# Pairing a minibinder with a strand of the Clp protease subunit

The edge of a β-strand poses a two-part chemical problem. Its backbone offers hydrogen bonds that water can also satisfy, so a binder must both pair with it and fit the neighbouring side chains, here a mix of aromatic, polar and charged groups.

The target is the proteolytic subunit of the ATP-dependent Clp protease from Erwiniaceae: MKKLAMAALLLMPTWAMANTFSITNNGKAEDVATIKISFSGLISGNKSAALQSVLDEINQRYVNSKKIYLYLNSDGGNLDSALAMYYALRSTNKQVVTVNQSMVASAATLPYCAGQERIVLKEANFIIHPAQMDSIADKNITPAKLATAQNYIGMYNRMFRNIYQHCTDFSAGEMDKALGSDDNRLYLTSEAALQHKLATGIDDKMVAAPVSYFITD

The starting design is a 68-residue minibinder: SDEEYIISPGMTEEEKEEILEQIEQFLRRNMPGVSEEEIEEIMRAAREAVRNNPGDDDIEFRFRTFQV

A model of the two together, with the target as the first chain:
């Protein structure tokens, strides 16, 4: 198994590095009203920490800013990190507009739901499906391991249900169905997301802002 | 640690383009796991910022690495 361990180590060579790249016009920081943050790809602990750091910097440097646009393109990722992003976005004293620019799926729906305004670009999509856990590498799956896995997944599905209760109009029955089996996952167009109140508006253009941040691996 | 690039209003178009090319090369070297689409999005935003600059201010491009 040394060959598989070597491959696993290579799959983690970037030990959870996150990078931010910012573009600023060096005008007066006190005159900046709007800031854009672009978040693409997998949600990880380091990218969640990078978002928190960017939000802190915005609060300290752009003291008169009113609105943060968070652009999302993500298939999801780590659920604890996504929840941390959700609370970080809800904790800022600025208006947060989350924007689905192409895909907001799974764990990525958590930070999306943190926006007071939730925009989706016309051709962008959402996917809602049950929480998943990493595959079990053990050769033997005992009844106790299976029960533990079910409780673990159930905990995260309850988290999804609690958050979707605030940012969608899906009934408890609809959520039980969608979160009860991956066969019932929801694929939502921009129009369906608007109909179900997940999105609060549809746009066909990105906004421009004098300050932009990009959060990447 | 940090890396920073500045494009100033007094630069020629050739100087601006050289700095933008340096930024792109830096991103490709230092973010090998980032998709081509993501790099293209960043560079599109960088070029837009330069194109739409009213001419009074420097444009700052800053790179930071996070590890927890």
């Amino acid at each position: 198994m040394k060959k598989l361990a070597m491959a696993a180590l290579l799959l983690m060579p970037t030990w959870a590095m996150a990078n931010t790249f910012s573009i600023t016009n060096n005008g007066k920081a006190e005159d900046v009203a709007t800031i854009k943050i672009s978040f693409s790809g997998l949600i990880s602990g380091n990218k969640s920490a990078a978002l928190q750091s960017v939000l802190d910097e915005i609060n300290q440097r752009y003291v008169n800013s009113k609105k943060i646009y968070l652009y999302l393109n993500s298939d999801g990722g780590n659920l604890d990190s996504a929840l941390a992003m959700y609370y970080a976005l809800r904790s800022t004293n600025k208006q947060v507009v989350t924007v689905n620019q192409s895909m907001v799926a799974s764990a990525a729906t958590l930070p999306y739901c943190a926006g007071q305004e939730r925009i989706v670009l016309k051709e962008a999509n959402f996917i809602i499906h049950p929480a998943q856990m990493d595959s079990i590498a053990d050769k033997n799956i005992t009844p106790a391991k299976l029960a533990t896995a079910q409780n673990y997944i159930g905990m995260y599905n309850r988290m999804f249900r609690n958050i979707y209760q605030h940012c969608t109009d899906f009934s408890a029955g609809e959520m039980d169905k969608a979160l009860g089996s991956d066969d019932n996952r929801l694929y939502l167009t921009s129009e369906a997301a608007l109909q179900h109140k997940l999105a609060t508006g549809i746009d066909d253009k990105m906004v421009a802002a004098p300050v932009s941040y990009f959060i990447t691996d | 640690s940090d890396e920073e690039y500045i494009i100033s209003p007094g630069m020629t178009e050739e100087e601006k383009e050289e700095i933008l090319e340096q930024i792109e090369q830096f991103l490709r070297r230092n973010m090998p796991g980032v998709s081509e689409e993501e790099i293209e999005e960043i560079m599109r935003a960088a070029r837009e910022a330069v194109r739409n600059n009213p001419g009074d201010d420097d444009i700052e491009f800053r790179f930071r690495t996070f590890q927890v």

All structures and binding effects described here are computed, not measured. The binder's second strand pairs with the target strand running from Ala18 to Thr24, while its two helices cover target Phe21 and Phe214. Each round mutates the template, meaning the best design so far. Residues belong to the binder unless marked as the target's.

## The pairing strand and its surroundings

In round 1, with Arg62Lys + Phe66His + Gln67Gly + Val68Gln, predicted binding stays about level. Lys62 loses the salt bridge to target Glu57, and Gln68 loses a backbone hydrogen bond to target Asn46. His66 adds a hydrogen bond to target Thr20, which may compensate. The starting design remains the template.

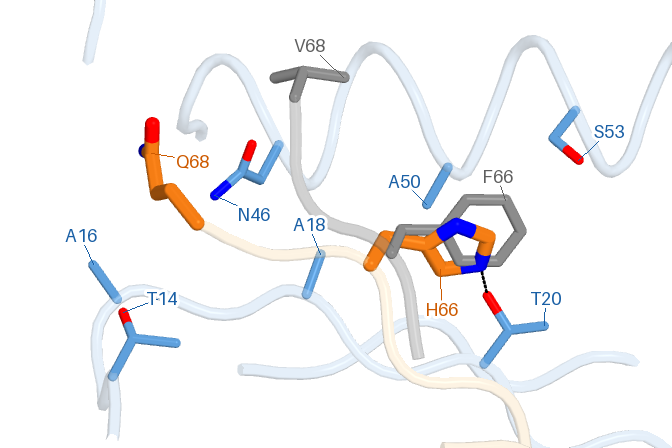
Phe66His and Val68Gln appear near target Ala18, Thr20 and Asn46, with old side chains gray, new ones orange and target residues blue. Only one of the repeated predictions is pictured each time, with dashes for its possible hydrogen bonds; the text follows the consensus of the predictions, so the two can differ.

Round 2 brings Ala45Arg + Ala49Leu + Phe63Tyr + Phe66Met, and the predicted consequence is a large loss. Ala45 rests against target Phe214, a contact the long, charged arginine gives up. Met66 keeps its backbone pairing, but its side chain leaves target Ala18, Thr20 and Ser53 and lies against target Ala49 and Ala50. Either change could contribute.

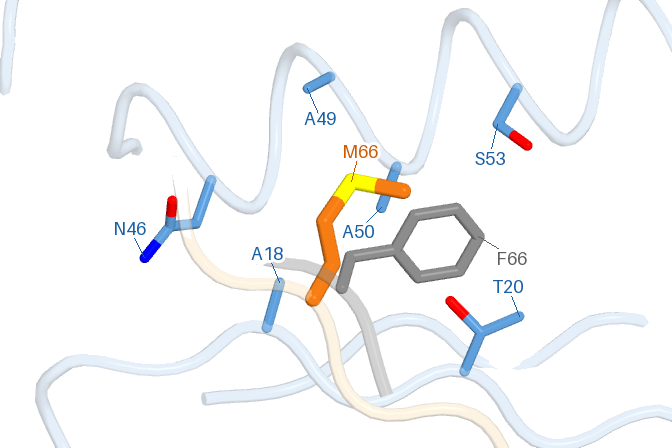
Phe66Met is shown among target Ala18, Thr20, Ala49, Ala50 and Ser53.

The round 3 binder, with Pro54Asn + Ile59Asp + Arg64Met, is predicted to fall far short of the template. No reliable bound structure emerges, so explanations are tentative. Methionine cannot keep Arg64's salt bridge to target Glu57, and aspartate is a poor strand former.

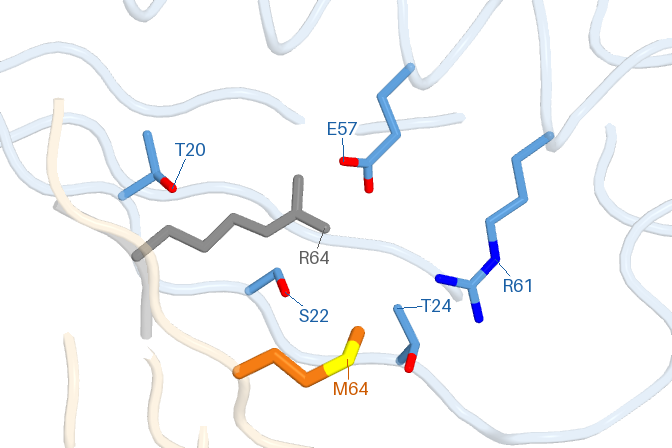
Arg64Met, overlaid on the template's pose, is shown near target Thr20 and Glu57.

Round 4 makes Phe66His alone, and its computed standing roughly matches the template's. The smaller, polar ring still lies against target Ala18 and Ala50, trading its packing with target Thr20 and Ser53 for a hydrogen bond to that threonine. The exchange appears even, and the mutation is not kept.

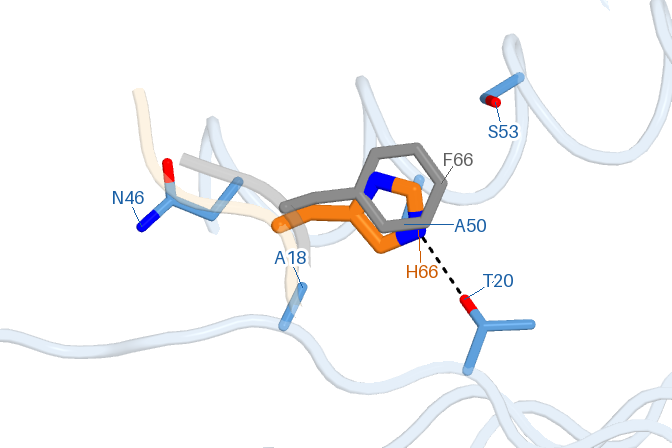
Phe66His is shown beside target Ala18, Thr20, Ala50 and Ser53.

## The helices, their connecting loop and the strand's charges

Glu38Gln, in round 5, seems neutral for predicted binding. Glutamate only leans on target Ser40, whereas the amide hydrogen-bonds to it and reaches target Thr216. Met31 loses its own contact with that threonine, perhaps cancelling the benefit. The template is unchanged.

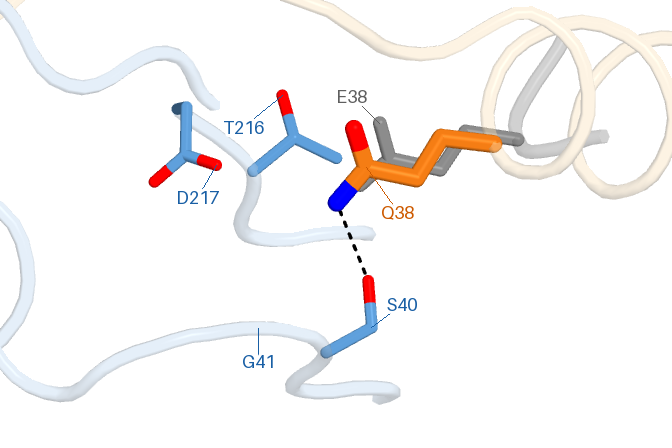
Glu38Gln is shown with target Ser40, Thr216 and Asp217.

For round 6, Ile23Met + Met31Glu + Asp58Asn + Arg64Ser, the prediction is reduced binding. Met23 still covers target Phe21, but charged Glu31 largely withdraws from target Asn19 and Thr216. Asn58 loses backbone pairing with target Asn26, and Ser64 cannot form the salt bridge to target Glu57. These losses may add up.

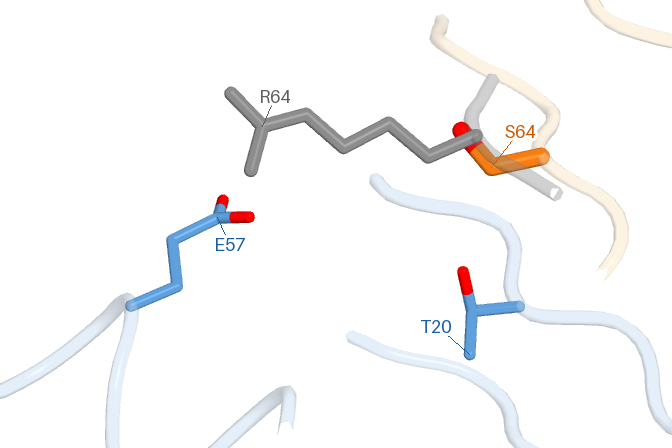
Arg64Ser is shown with target Thr20 and Glu57.

With Val34Ala + Glu36Asp + Glu38Gln in round 7, predicted binding rises. Gln38 now hydrogen-bonds to both the side chain and backbone of target Ser40 and lies against target Thr216, which Ala34 only grazes. Asp36 makes no lasting contact, and hydrogen bonds from Asp58 to target Asn26 and from Glu60's side chain to target Thr24 lapse. Since Glu38Gln alone is neutral, trimming Val34 may give the amide room to settle. This design becomes the template.

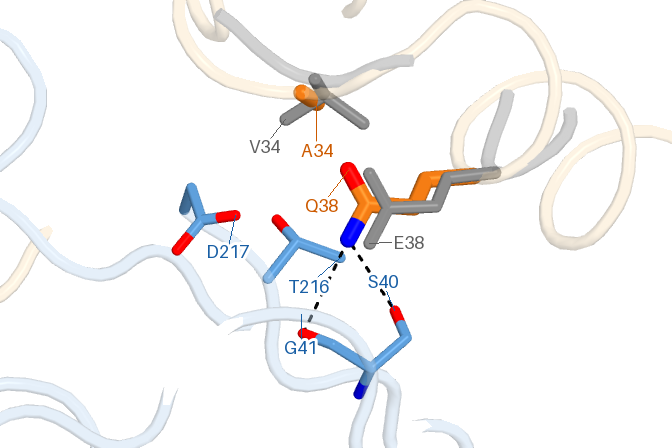
Glu38Gln and Val34Ala are shown near target Ser40, Thr216 and Asp217.

Round 8 introduces Arg62Lys, with no real difference in modelled complex formation. Lysine keeps the backbone pairing with target Ser22 and stays near the like charge of target Arg61, but loses the salt bridge to target Glu57. That bridge appears dispensable, though the template retains arginine.

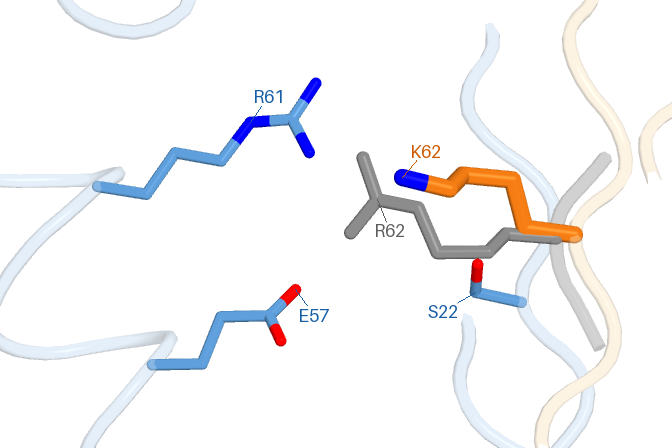
Arg62Lys is shown with target Ser22, Glu57 and Arg61.

## The hydrophobic patch and the strand beside it

The round 9 binder, carrying Ala45Leu + Phe61Tyr + Phe63Tyr, is expected to bind far more weakly than the template. Leu45 still meets target Phe214, and Tyr61 still covers target Phe21 and Ile23. Tyr63 gains a hydrogen bond to target Asn19 but leaves target Phe21. Gln38 and Glu41 each lose a hydrogen bond, to target Ser40 and Ser38 respectively, suggesting that added bulk displaces the second helix.

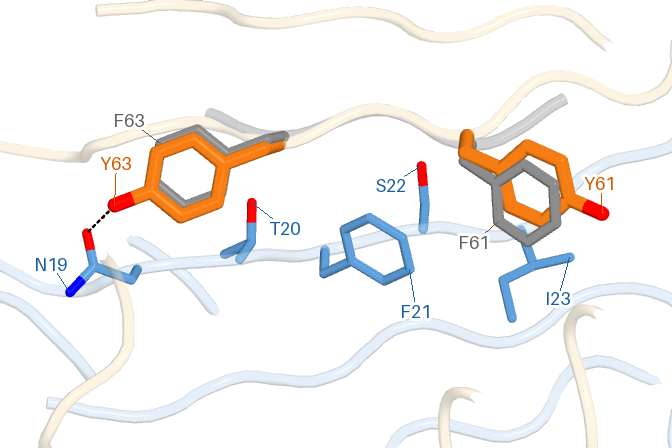
Phe63Tyr and Phe61Tyr are shown along target Asn19, Phe21 and Ile23.

Round 10's set, Ala45Met + Ile59Trp + Glu60Arg, stands far below the template in predicted binding. Trp59 touches more of the target strand than isoleucine does, but reversing the charge at position 60 removes the salt bridge to target Arg61. The same two helix hydrogen bonds disappear as in round 9, again implicating bulk at position 45.

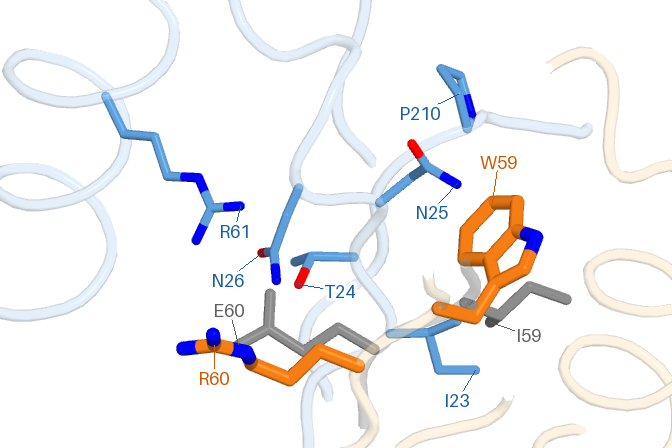
Glu60Arg and Ile59Trp are shown near target Ile23, Thr24, Asn26 and Arg61.

Glu37Pro + Phe61Ile + Arg62His, in round 11, seems to hurt predicted binding badly. Ile61 retains contact with target Phe21 and Ile23, and His62 loses a salt bridge that round 8 suggests is optional, so the contacts explain little. Proline may disturb the helix, or isoleucine may fill the ring's space poorly.

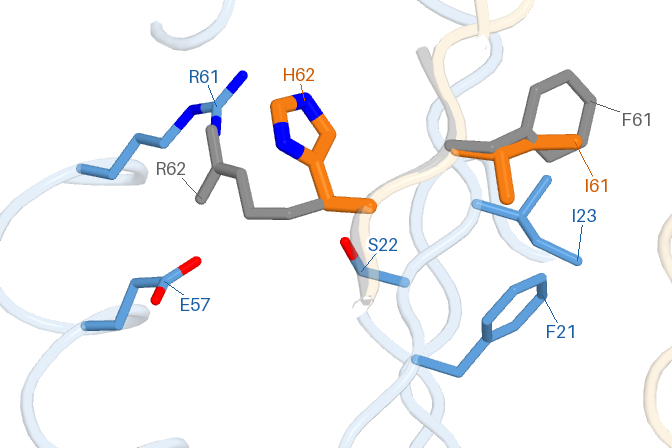
Arg62His and Phe61Ile are shown with target Phe21, Ile23, Glu57 and Arg61.

For round 12, Ser35Thr + Arg62Lys + Phe63Trp + Phe66His, the prediction is enhanced binding. Lys62 sheds both the attraction to target Glu57 and the repulsion from target Arg61, and His66 again hydrogen-bonds to target Thr20. Trp63 trades contact with target Phe21 for a hydrogen bond to target Asn19, while Thr35 stays off the interface.

Lys62 and His66 are each neutral alone on earlier or current templates, which points toward Trp63, Thr35 or the combination. Tyr63 bonds to the same asparagine in two losing sets, so that bond guarantees nothing. All four mutations enter the template.

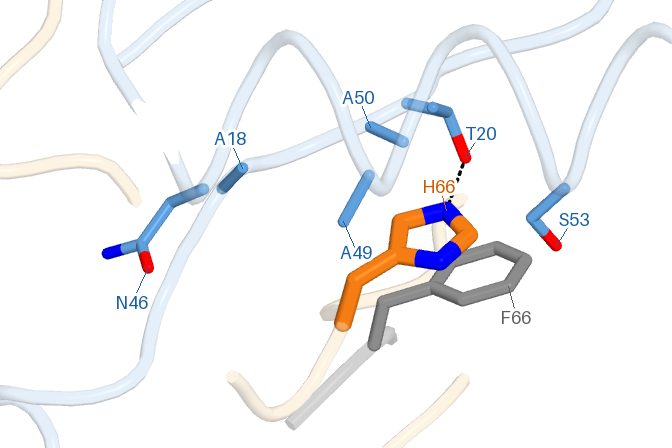
Phe66His is shown among target Ala18, Thr20, Ala50 and Ser53.

Given Glu4Met + Ala45Leu + Glu60Val + Val68Leu in round 13, predicted binding drops steeply. Met4 has no stable target contact, while Leu45 and Leu68 keep their predecessors' partners. Val60 preserves backbone pairing but loses the salt bridge to target Arg61. As in round 10, the effects of enlarging Ala45 and removing Glu60 cannot be separated.

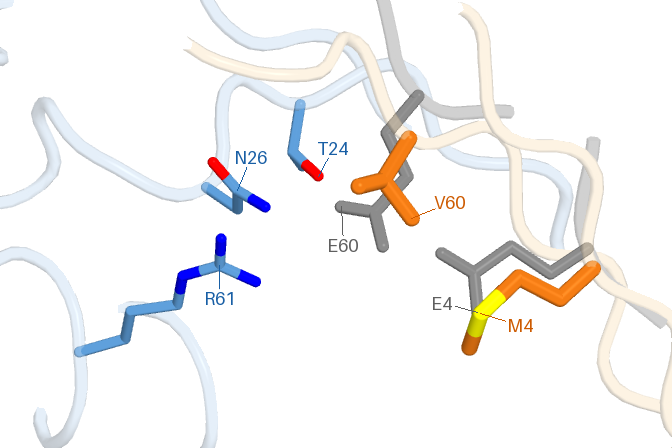
Glu60Val and Glu4Met are shown with target Thr24, Asn26 and Arg61.

## The strand's C-terminal stretch and the second helix

Round 14 makes Thr65Pro, and the computed consequence is a gain in binding. Threonine rests on target Met17, whereas proline only brushes target Met17, Ala18 and Asn19, so new contacts do not explain the result. Proline may instead hold the backbone in a shape that suits the pairing by Arg64 and His66 on either side. The template takes up Pro65.

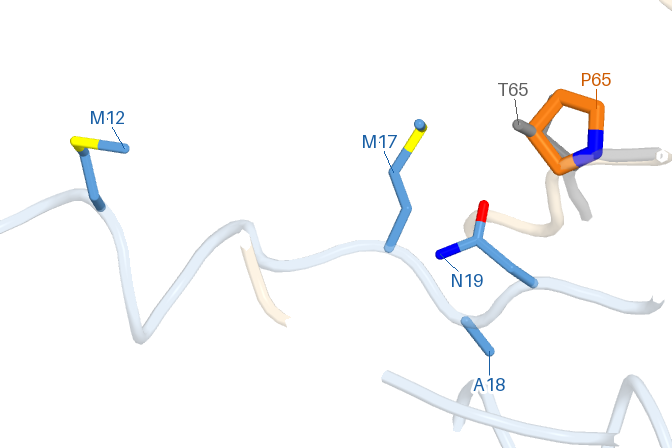
Thr65Pro is shown beside target Met17, Ala18 and Asn19.

The round 15 binder, with Ala46Pro, is predicted to underperform the template by a wide margin. Proline makes fuller contact with target Ile23 than alanine does, but it lacks the backbone NH that a helix needs. Distortion would explain the scattered losses: binder Ile23 leaves target Phe21, Met31 leaves target Asn19, and Gln38 releases the backbone of target Ser40.

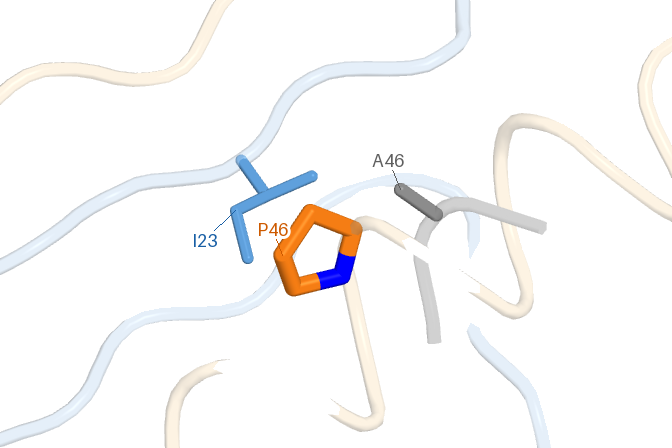
Ala46Pro is shown next to target Ile23.

Round 16's set, Gln38His + Ile59Val + Trp63Val + His66Leu, ranks far below the template in modelled binding. His38 replaces hydrogen bonds to target Ser40 and Asp217 with one to target Thr216. Nonpolar Val63 and Leu66 lose the side-chain hydrogen bonds to target Asn19 and Thr20. Position 66 also switches its backbone pairing from target Ala18 to Met17, suggesting that the strand's end slips.

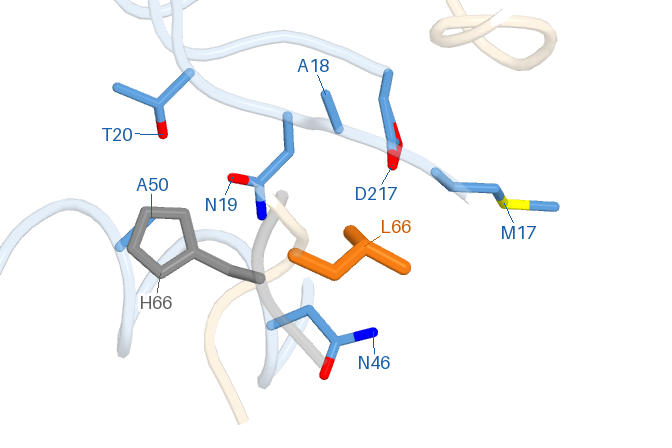
His66Leu is shown with target Met17, Ala18, Asn19 and Thr20.

## The whole interface

The best design is the round 14 template, predicted to bind far better than the start. It carries Val34Ala + Ser35Thr + Glu36Asp + Glu38Gln + Arg62Lys + Phe63Trp + Thr65Pro + Phe66His.

Its sequence is: SDEEYIISPGMTEEEKEEILEQIEQFLRRNMPGATDEQIEEIMRAAREAVRNNPGDDDIEFKWRPHQV

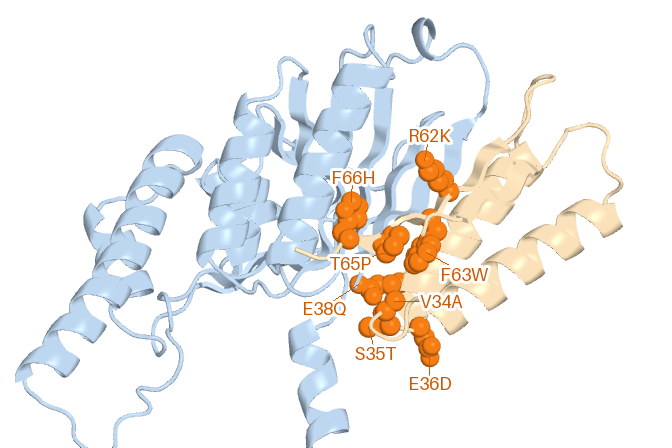
The final complex is shown with the target pale blue, the binder pale orange and side chains that differ from the start as orange spheres.

The predictions favor a strand whose positions 60, 62, 64 and 66 pair with target Thr24, Ser22, Thr20 and Ala18, with proline at 65. Hydrophobic Ile23, Leu27, Ile42 and Phe61 cover target Phe21, and a small Ala45 meets target Phe214. Position 62 accepts arginine or lysine, and 66 accepts phenylalanine or histidine. On evidence from combined mutations, the predictions also favor an acid at 60 facing target Arg61, a base at 64 facing target Glu57, tryptophan at 63, and a Gln38 amide at target Ser40 alongside a small residue at 34.

The clearest thing to avoid is proline at helix position 46. Bulk at 45, replacing Phe61, and removing the salt bridge at 60 or 64 also accompany weaker predicted binding every time, although none is tested alone.